A phenylalanine near the end of a helix is the landmark of this binding site, a patch of helices and loops on an XRE family transcriptional regulator from Haliangium ochraceum. The binder is a 122-residue nanobody, numbered sequentially along its chain. Every structure and outcome here reflects a computer model's view of the interface, and none comes from the bench.

Target sequence: MSRELATTIGNAVRDGRKAFGLTQEQAAERLDICVDYYGRVERGIAIPSVSMLRRLAVAFGLDGNVLLGLSDADLDTSA

Starting nanobody: QVQLVESGGGSVQPGESLRLSCQASGRASSINVMAWYRQAPGKQRELVARINRVGLTNYGDSAWGRFTISRDNTRNTVYLQMTSLNVEDTAVYYCNGIKFGTGGESGIEEYWGRGTQVTVSS

Backbone model:
Amino acid sequence: MSRELATTIGNAVRDGRKAFGLTQEQAAERLDICVDYYGRVERGIAIPSVSMLRRLAVAFGLDGNVLLGLSDADLDTSA
Amino acid sequence: QVQLVESGGGSVQPGESLRLSCQASGRASSINVMAWYRQAPGKQRELVARINRVGLTNYGDSAWGRFTISRDNTRNTVYLQMTSLNVEDTAVYYCNGIKFGTGGESGIEEYWGRGTQVTVSS
Repeated sequence: MSRELATTIGNAVRDGRKAFGLTQEQAAERLDICVDYYGRVERGIAIPSVSMLRRLAVAFGLDGNVLLGLSDADLDTSA
Repeated sequence: QVQLVESGGGSVQPGESLRLSCQASGRASSINVMAWYRQAPGKQRELVARINRVGLTNYGDSAWGRFTISRDNTRNTVYLQMTSLNVEDTAVYYCNGIKFGTGGESGIEEYWGRGTQVTVSS
């Protein structure tokens, strides 16, 4: 569970960085965090805090559902 | 299934300005990053500018200080305001869009427009 979520978050963050054309060092600089920590987030080794997740989403304009890997099926609670 | 259509290209003289538009249609509201690239004859395509859906921008070296990218999310349109144009800016300008995957799958969907010609000559 937590490893799958960490990997999902890491993949979404990496996609966001790459789509914006940044290196890991550049992304870490924009977020004012250590590049080593940033890299661990991308690799799914570190799970960001809720506050850090929000900062990542804002920095790359990511939808929360993209970050958390939630599909329409995951969110459909009818009946 | 997103379609990108560029417009606003044309011929201008050095020093003049031009505004390009790129309209996204289809399932375009989920496009995160929109960008302009350009390709001159015999050269590799190069980044001009990127903008994400919250308005953050990233400019290529050739555009810095002279070009401004902007975006209207309600119309799914991205703009490139080009000023102080010179002959080196002559190229086909391509609109690019990137959507991110959901449901735990890594990946992106990348879309390209057909391009619009910009020609700068006296």

Each mutant is built from, and compared with, the best design so far, called the reference. Mutations are always in the nanobody, and target residues are marked as such. The first reference is the starting design, which the model cannot place reliably on the target.

## An arginine and two glycines

Is Arg53Tyr/Gly103Pro/Gly107Thr predicted to gain affinity? No, it loses affinity. The mutant removes a charge from CDR2 and two flexible residues from CDR3. Neither it nor the starting design has a dependable binding mode, so contacts cannot explain the drop.

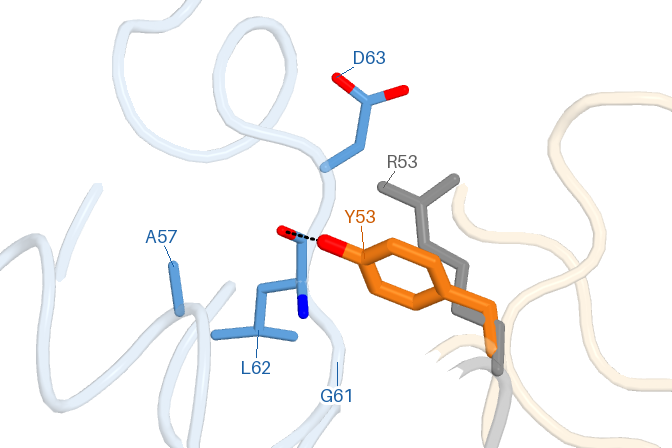
Arg53Tyr near target Ala57, Gly61, Leu62 and Asp63, with the old side chain in gray, the new one in orange and the target's residues in blue. These views use one predicted model apiece and draw its polar contacts as dashes; only those that persist from model to model count as bonds in the text.

## Position 57 in CDR2

Good or bad for predicted binding: Thr57Ile? Neither, as it fares about the same. Trading a hydroxyl for more hydrocarbon leaves the placement just as uncertain, and the starting design remains the reference.

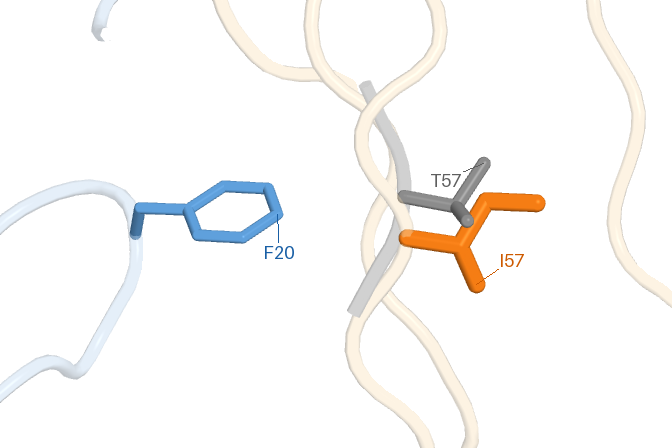
Thr57Ile near target Phe20.

## Across all three loops

Does Ser29Phe/Asn52Thr/Phe100Tyr/Ile108Tyr weaken or strengthen the modelled association? It strengthens it greatly and becomes the reference.

A defined interface now appears. In CDR3, Tyr100 rests against target Asp15, Gly16, Ala19, Leu62 and Val66, and hydrogen-bonds to the backbone of target Phe60. Tyr108 covers target Asp15, Lys18 and Ala19, bonding to the backbone of that lysine. Tyrosine plausibly suits both spots because its ring can lie over small residues while its hydroxyl reaches the main chain.

In CDR2, Thr52 meets target Gly61, while Phe29 in CDR1 finds no lasting partner. The four mutations share the credit.

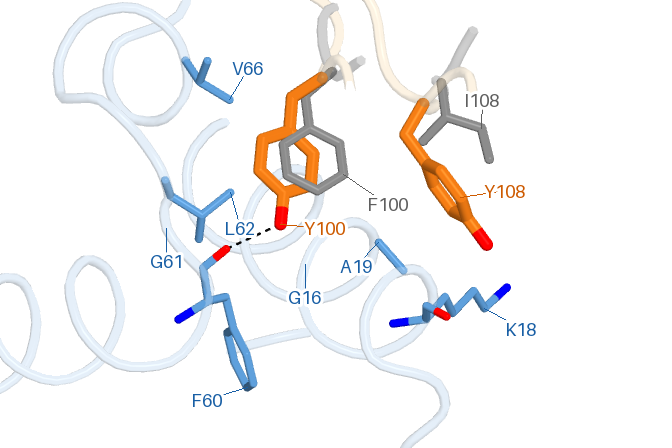
Phe100Tyr and Ile108Tyr with target Gly16, Lys18, Ala19, Phe60, Leu62 and Val66.

## Rearranging positive charge

Is Arg50Tyr/Thr102Lys/Gly103Arg/Gly107Arg expected to bind worse? Yes, much worse, and the model no longer settles on a placement. In the reference, Arg50 leans on target Phe20, though uncomfortably near the like charge of target Arg30. Thr102 only grazes the surface, while Gly103 and Gly107 make backbone hydrogen bonds to target Leu70 and Asp15. Three long cationic side chains may overcrowd this stretch of CDR3, but no single mutation can be blamed.

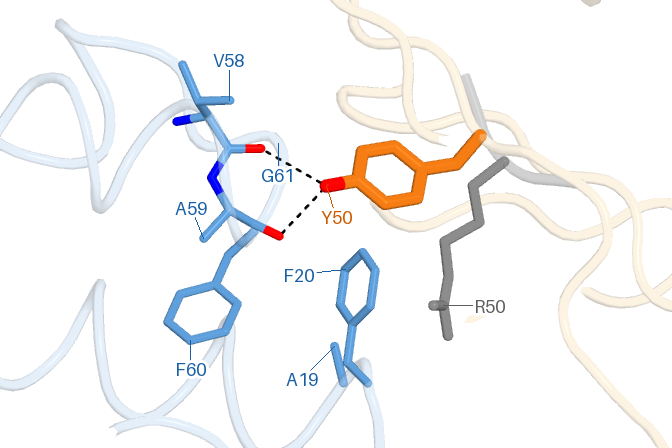
Arg50Tyr with target Ala19, Phe20, Val58 and Phe60.

## A ring at position 103

Does Gly103Tyr give better predicted affinity than the reference has? No, poorer. The tyrosine reaches target Ser71, but the backbone hydrogen bond to target Leu70 disappears. So do the neighboring bond from Gly104 to target Gly69 and the contact of Tyr108 with target Asp15. Glycine probably lets the two main chains approach more closely than a bulky residue allows.

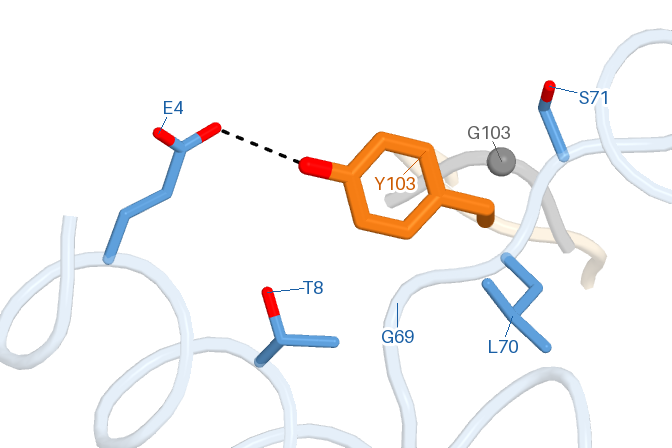
Gly103Tyr beside target Gly69, Leu70 and Ser71.

## Threonine at position 100

Does Tyr100Thr raise the computed affinity? No, it lowers it sharply, leaving no credible binding mode. Tyr100 bridges the target helix carrying Gly16 and Ala19 and the region around target Phe60 and Leu62. Threonine has a hydroxyl too, but is presumably too short to span that gap. As a lone mutation, this is direct evidence that the position matters.

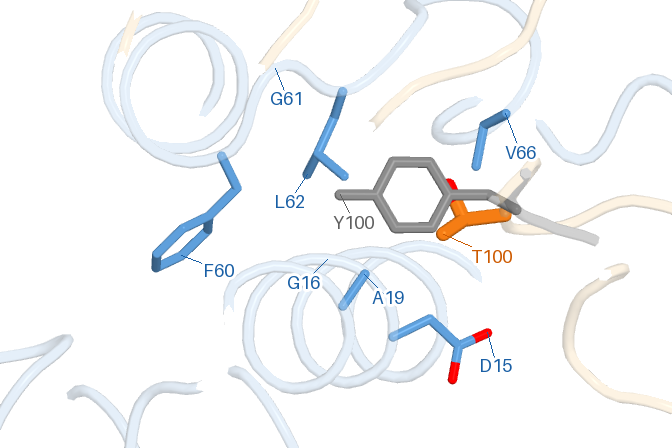
Tyr100Thr among target Asp15, Gly16, Ala19, Phe60, Leu62 and Val66.

## Charges at 53 and 108

Is Arg53Asp/Thr102Ser/Gly104Leu/Tyr108Arg good or bad for binding in the model? Very bad, and the nanobody docks differently. Arg53 forms a salt bridge with target Asp63, whereas Asp53 puts two negative charges together, albeit with a hydrogen bond to target Asn65.

Arg108 pairs with target Asp15 but gives up the tyrosine's hold on target Lys18 and Ala19. Ser102 meets target Ser71, and Leu104 merely brushes target Glu4, without glycine's bond to target Gly69. The new salt bridge evidently does not make up for the combined losses.

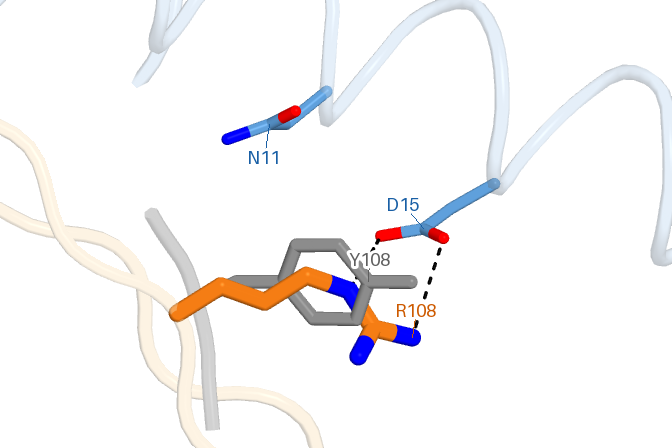
Tyr108Arg near target Asn11 and Asp15, with the old binder laid onto the new pose.

## One hydroxyl and two amides

Does Tyr100Phe/Gly103Gln/Gly107Asn loosen or tighten predicted binding? It loosens it drastically, and the placement becomes unreliable. Phenylalanine lacks the hydroxyl that bonds to the backbone of target Phe60, and the amides replace glycines that bond to target Leu70 and Asp15. Any of these changes could contribute.

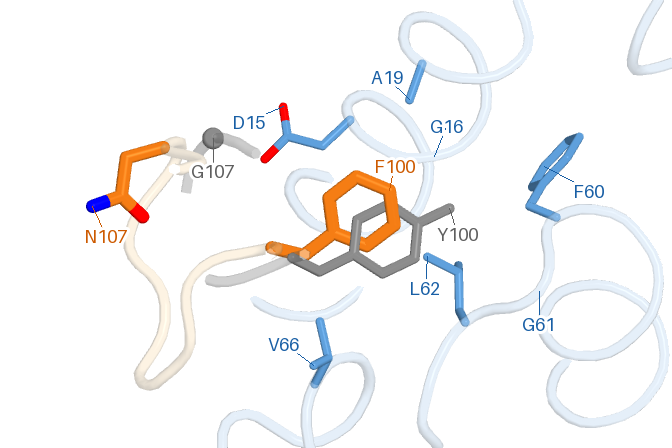
Tyr100Phe and Gly107Asn with target Asp15, Ala19, Phe60 and Leu62.

## Position 53 and the middle of CDR3

Should we expect Arg53Leu/Gly101Asp/Thr102Ser/Gly104Pro to bind less well? Yes, far less well, with no convincing placement. Leucine cannot keep the salt bridge to target Asp63. Positions 101 and 102 make only glancing contacts around target Val66, while proline restricts the backbone at 104, which bonds to target Gly69 in the reference. The lost charge pair and a reshaped loop are both possible causes.

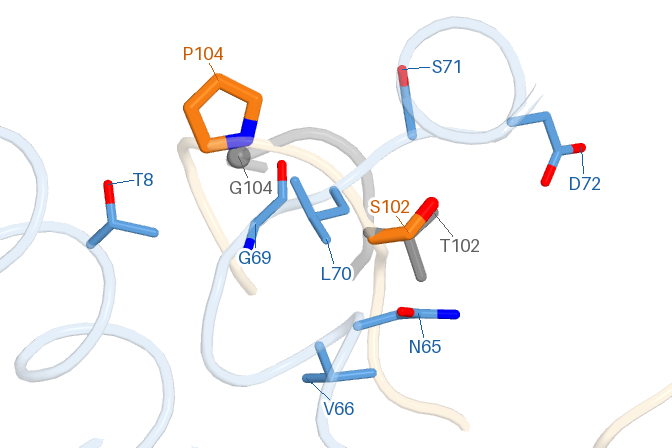
Thr102Ser and Gly104Pro near target Asn65, Val66, Gly69 and Leu70.

## A charge at position 103

Does Gly103Arg beat the reference in predicted affinity? No, it falls short. Arginine gains a salt bridge with target Asp72 in place of the backbone bond to target Leu70. Elsewhere, Asn32 and Arg53 both let go of target Asp63, and Tyr100 leaves target Val66. As with tyrosine here, a large side chain seems to win a peripheral contact by disturbing more useful ones.

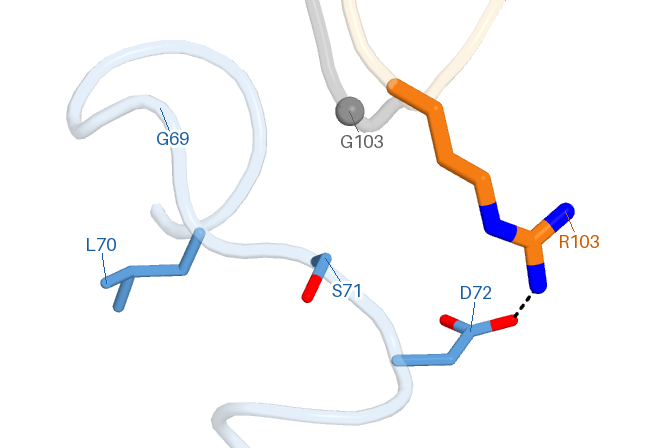
Gly103Arg beside target Leu70, Ser71 and Asp72.

## Two mutations each in CDR2 and CDR3

Is Arg53Pro/Leu56Lys/Tyr100Arg/Gly107Thr a gain in modelled affinity? No, it is a large loss, and no trustworthy complex emerges. The mutations touch the salt bridge to target Asp63, the contact of Leu56 with target Val58, the Tyr100 site and the backbone bond to target Asp15. Arginine seems a poor match for the largely nonpolar surroundings of position 100, but the result says little about any one change.

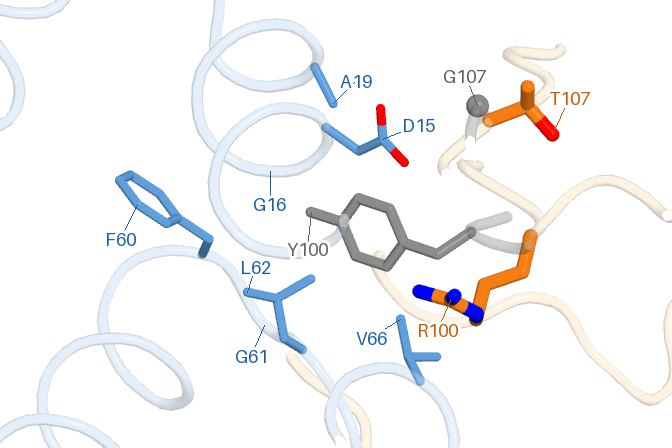
Tyr100Arg and Gly107Thr near target Asp15, Ala19, Phe60 and Leu62, with the mutant laid onto the reference's pose.

## Three smaller side chains

Does Arg50Asn/Leu56Val/Tyr100Phe help or hurt predicted binding? It hurts. Asn50 still touches target Phe20 and removes the like-charge pairing with target Arg30, Val56 still touches target Val58, and Phe100 keeps the ring's neighbors. The visible loss is the hydrogen bond to the backbone of target Phe60. That suggests the hydroxyl is useful, although the two shortened CDR2 residues may also cost something.

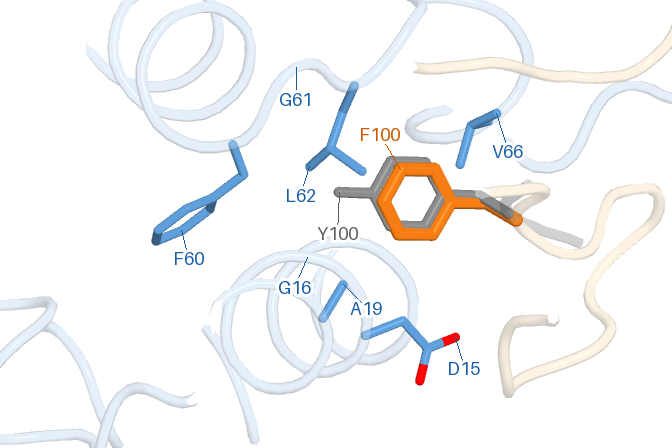
Tyr100Phe among target Asp15, Gly16, Ala19, Phe60, Leu62 and Val66.

## Leucine at position 108

Does Tyr108Leu weaken or strengthen the computed association? It weakens it severely. Leucine touches the same target residues, Asp15, Lys18 and Ala19, but cannot hydrogen-bond to the lysine's backbone. It also replaces a broad, flat ring with a branched chain, which may fit the helix less well even with the same neighbors.

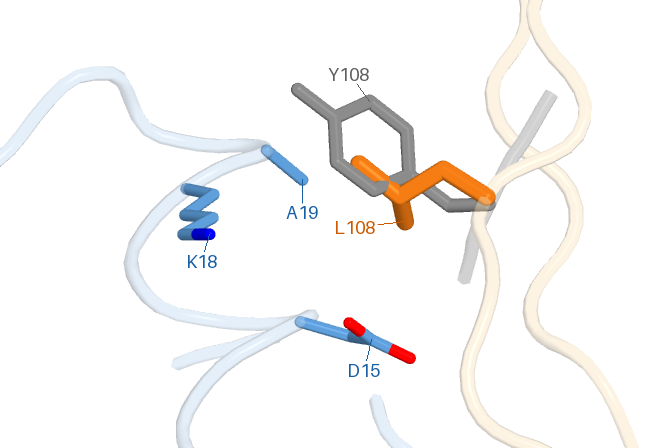
Tyr108Leu against target Asp15, Lys18 and Ala19.

## Position 54 in CDR2

Is Val54Phe going to bind worse in the model? No, better, and it becomes the reference. Valine makes no consistent contact, whereas phenylalanine reaches target Ala57, Val58 and Gly61, a shallow surface that probably suits a flat ring. Asn32 and Thr52 gain hydrogen bonds to the backbone of target Gly61 and Val58 respectively, and Thr52 also meets target Phe60.

In exchange, Tyr100 leaves target Val66, and Gly103 and Gly104 lose their backbone bonds to the target. Those bonds appear dispensable when CDR2 holds more firmly.

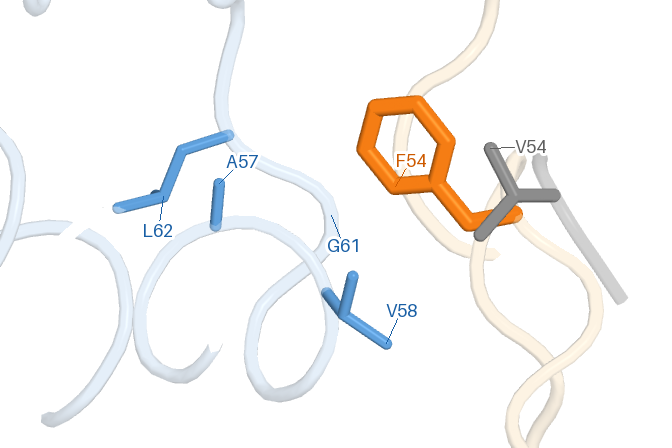
Val54Phe with target Ala57, Val58, Gly61 and Leu62, the old binder laid onto the new pose.

## Position 33 and the flexible part of CDR3

Does Val33Glu/Gly104Lys/Ser106Val/Gly107Ile offer higher predicted affinity than the new reference? No, much lower, without a dependable placement. Val33 in CDR1 sits against target Phe20, an unwelcoming neighbor for a carboxylate. Gly104 and Ser106 only skim the target, but Gly107 still bonds to target Asp15, and isoleucine may distort that backbone. These possibilities cannot be separated here.

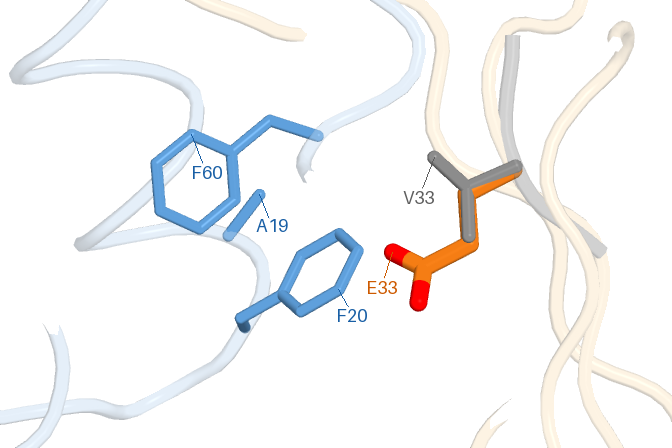
Val33Glu near target Ala19, Phe20 and Phe60, with the mutant laid onto the reference's pose.

## Position 108 alongside Phe54

Is Tyr108Leu an affinity gain when modelled on this reference? No, it is a large loss. Tyr108 here covers target Lys18 and Ala19 without a hydrogen bond, and leucine shifts to target Asp15 and Lys18. Val33 loses target Phe20 and Thr52 loses its bond to target Val58, despite fresh contacts from Thr52 and Tyr100. Since leucine does badly even with no bond at 108 to lose, ring shape is the likelier common explanation.

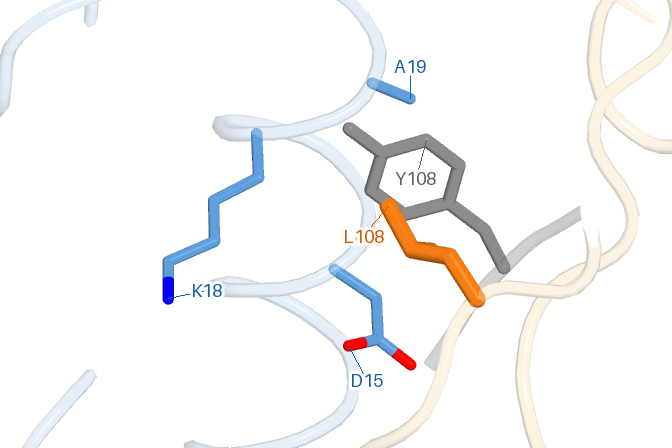
Tyr108Leu beside target Asp15, Lys18 and Ala19.

## Positions 54, 104 and 108

Good or bad for expected binding: Phe54Ser/Gly104Pro/Tyr108Phe? Bad. Neither Ser54 nor Pro104 keeps a steady contact, and the hydrogen bonds from Asn32 and Thr52 that came with Phe54 vanish. Phe108 covers target Asp15, Lys18 and Ala19, and Tyr100 and Thr102 pick up contacts. The drop is milder than with leucine at 108, which fits a preference for a ring there, though these mutations are not tested separately.

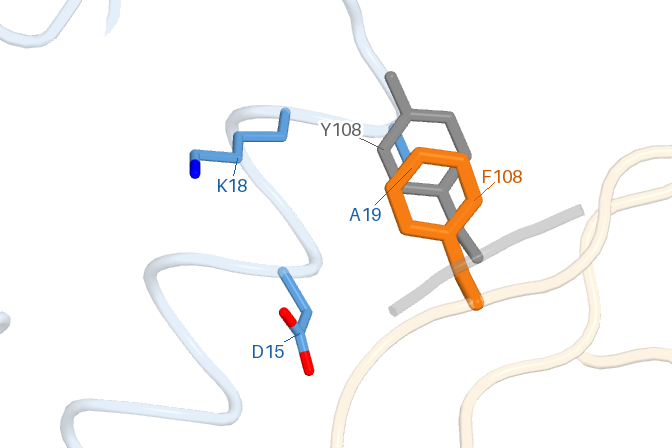
Tyr108Phe against target Asp15, Lys18 and Ala19.

## Positions 56, 58 and 106

Does Leu56Lys/Asn58Asp/Ser106Pro weaken or strengthen predicted binding? It strengthens it, and all three mutations carry forward. Asp58 turns a hydrogen bond with target Arg30 into a salt bridge, which may also offset the nearby charge of Arg50. Lys56 keeps leucine's contact with target Val58 and extends to target Ala59. Pro106 rests on target Asn11, which serine only brushed.

Arg50 gains a hydrogen bond to the backbone of target Phe20, Gly104 bonds to target Asn11 and Thr102 meets target Val66, while Thr52 releases target Val58 and Phe60. The gain belongs to the trio as a whole.

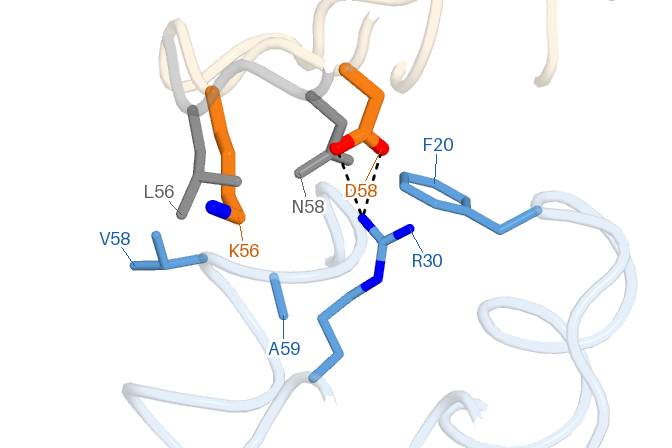
Leu56Lys and Asn58Asp with target Phe20, Arg30, Val58 and Ala59.

## Positions 52, 58 and 106

Is Thr52Lys/Asp58Leu/Pro106Val predicted to bind worse? Yes, far worse, and the model loses track of the binding mode. Leucine cannot form the salt bridge to target Arg30, lysine may be too long where Thr52 meets target Gly61, and valine lacks the rigidity of the proline at target Asn11. Their individual costs are unknown.

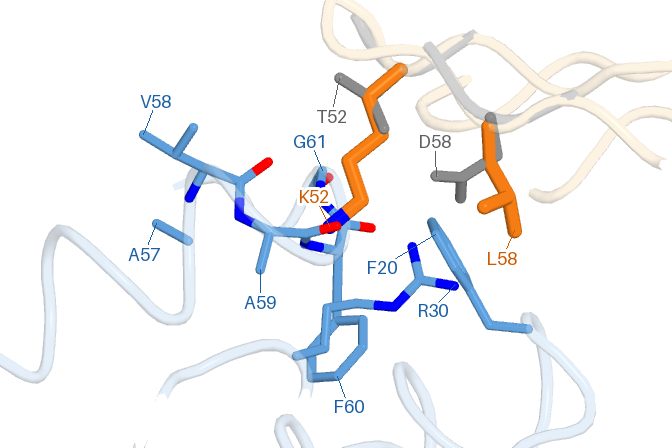
Thr52Lys and Asp58Leu near target Phe20, Arg30, Val58 and Gly61, with the mutant laid onto the reference's pose.

## What this target wants

The best design carries Ser29Phe/Asn52Thr/Val54Phe/Leu56Lys/Asn58Asp/Phe100Tyr/Ser106Pro/Ile108Tyr. It is predicted to bind far better than the starting nanobody, with moderate confidence in the interface.

Its sequence: QVQLVESGGGSVQPGESLRLSCQASGRAFSINVMAWYRQAPGKQRELVARITRFGKTDYGDSAWGRFTISRDNTRNTVYLQMTSLNVEDTAVYYCNGIKYGTGGEPGYEEYWGRGTQVTVSS

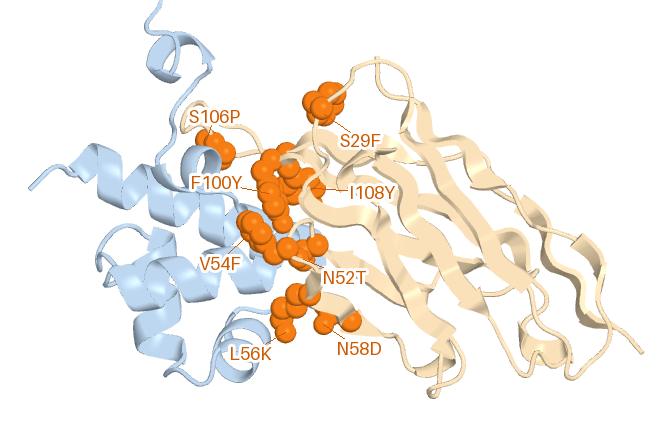
The whole final complex, with the target in pale blue, the binder in pale orange and side chains that differ from the start as orange spheres.

The predictions favor three aromatic residues, each supported by a single mutation. Tyr100 lies between target Gly16 and Leu62 and bonds to the backbone of target Phe60. Tyr108 covers target Asp15, Lys18 and Ala19, and Phe54 covers target Ala57 and Gly61 through Asp63.

Around them, on less direct evidence, the predictions favor complementary polar groups: Arg53 and Asn32 at target Asp63, and Asp58 at target Arg30. Val33 and Arg50 lie against target Phe20, and Lys56 runs along target Val58 and Ala59. Compact residues fill the close approaches, with Thr52 at target Gly61, Pro106 at target Asn11 and Gly107 at target Asp15.

The models argue against losing the ring at 54, 100 or 108, adding bulk at 103, or facing target Asp63 with another acid. They also disfavor gaining a peripheral salt bridge at the expense of the contacts already holding the loops in place.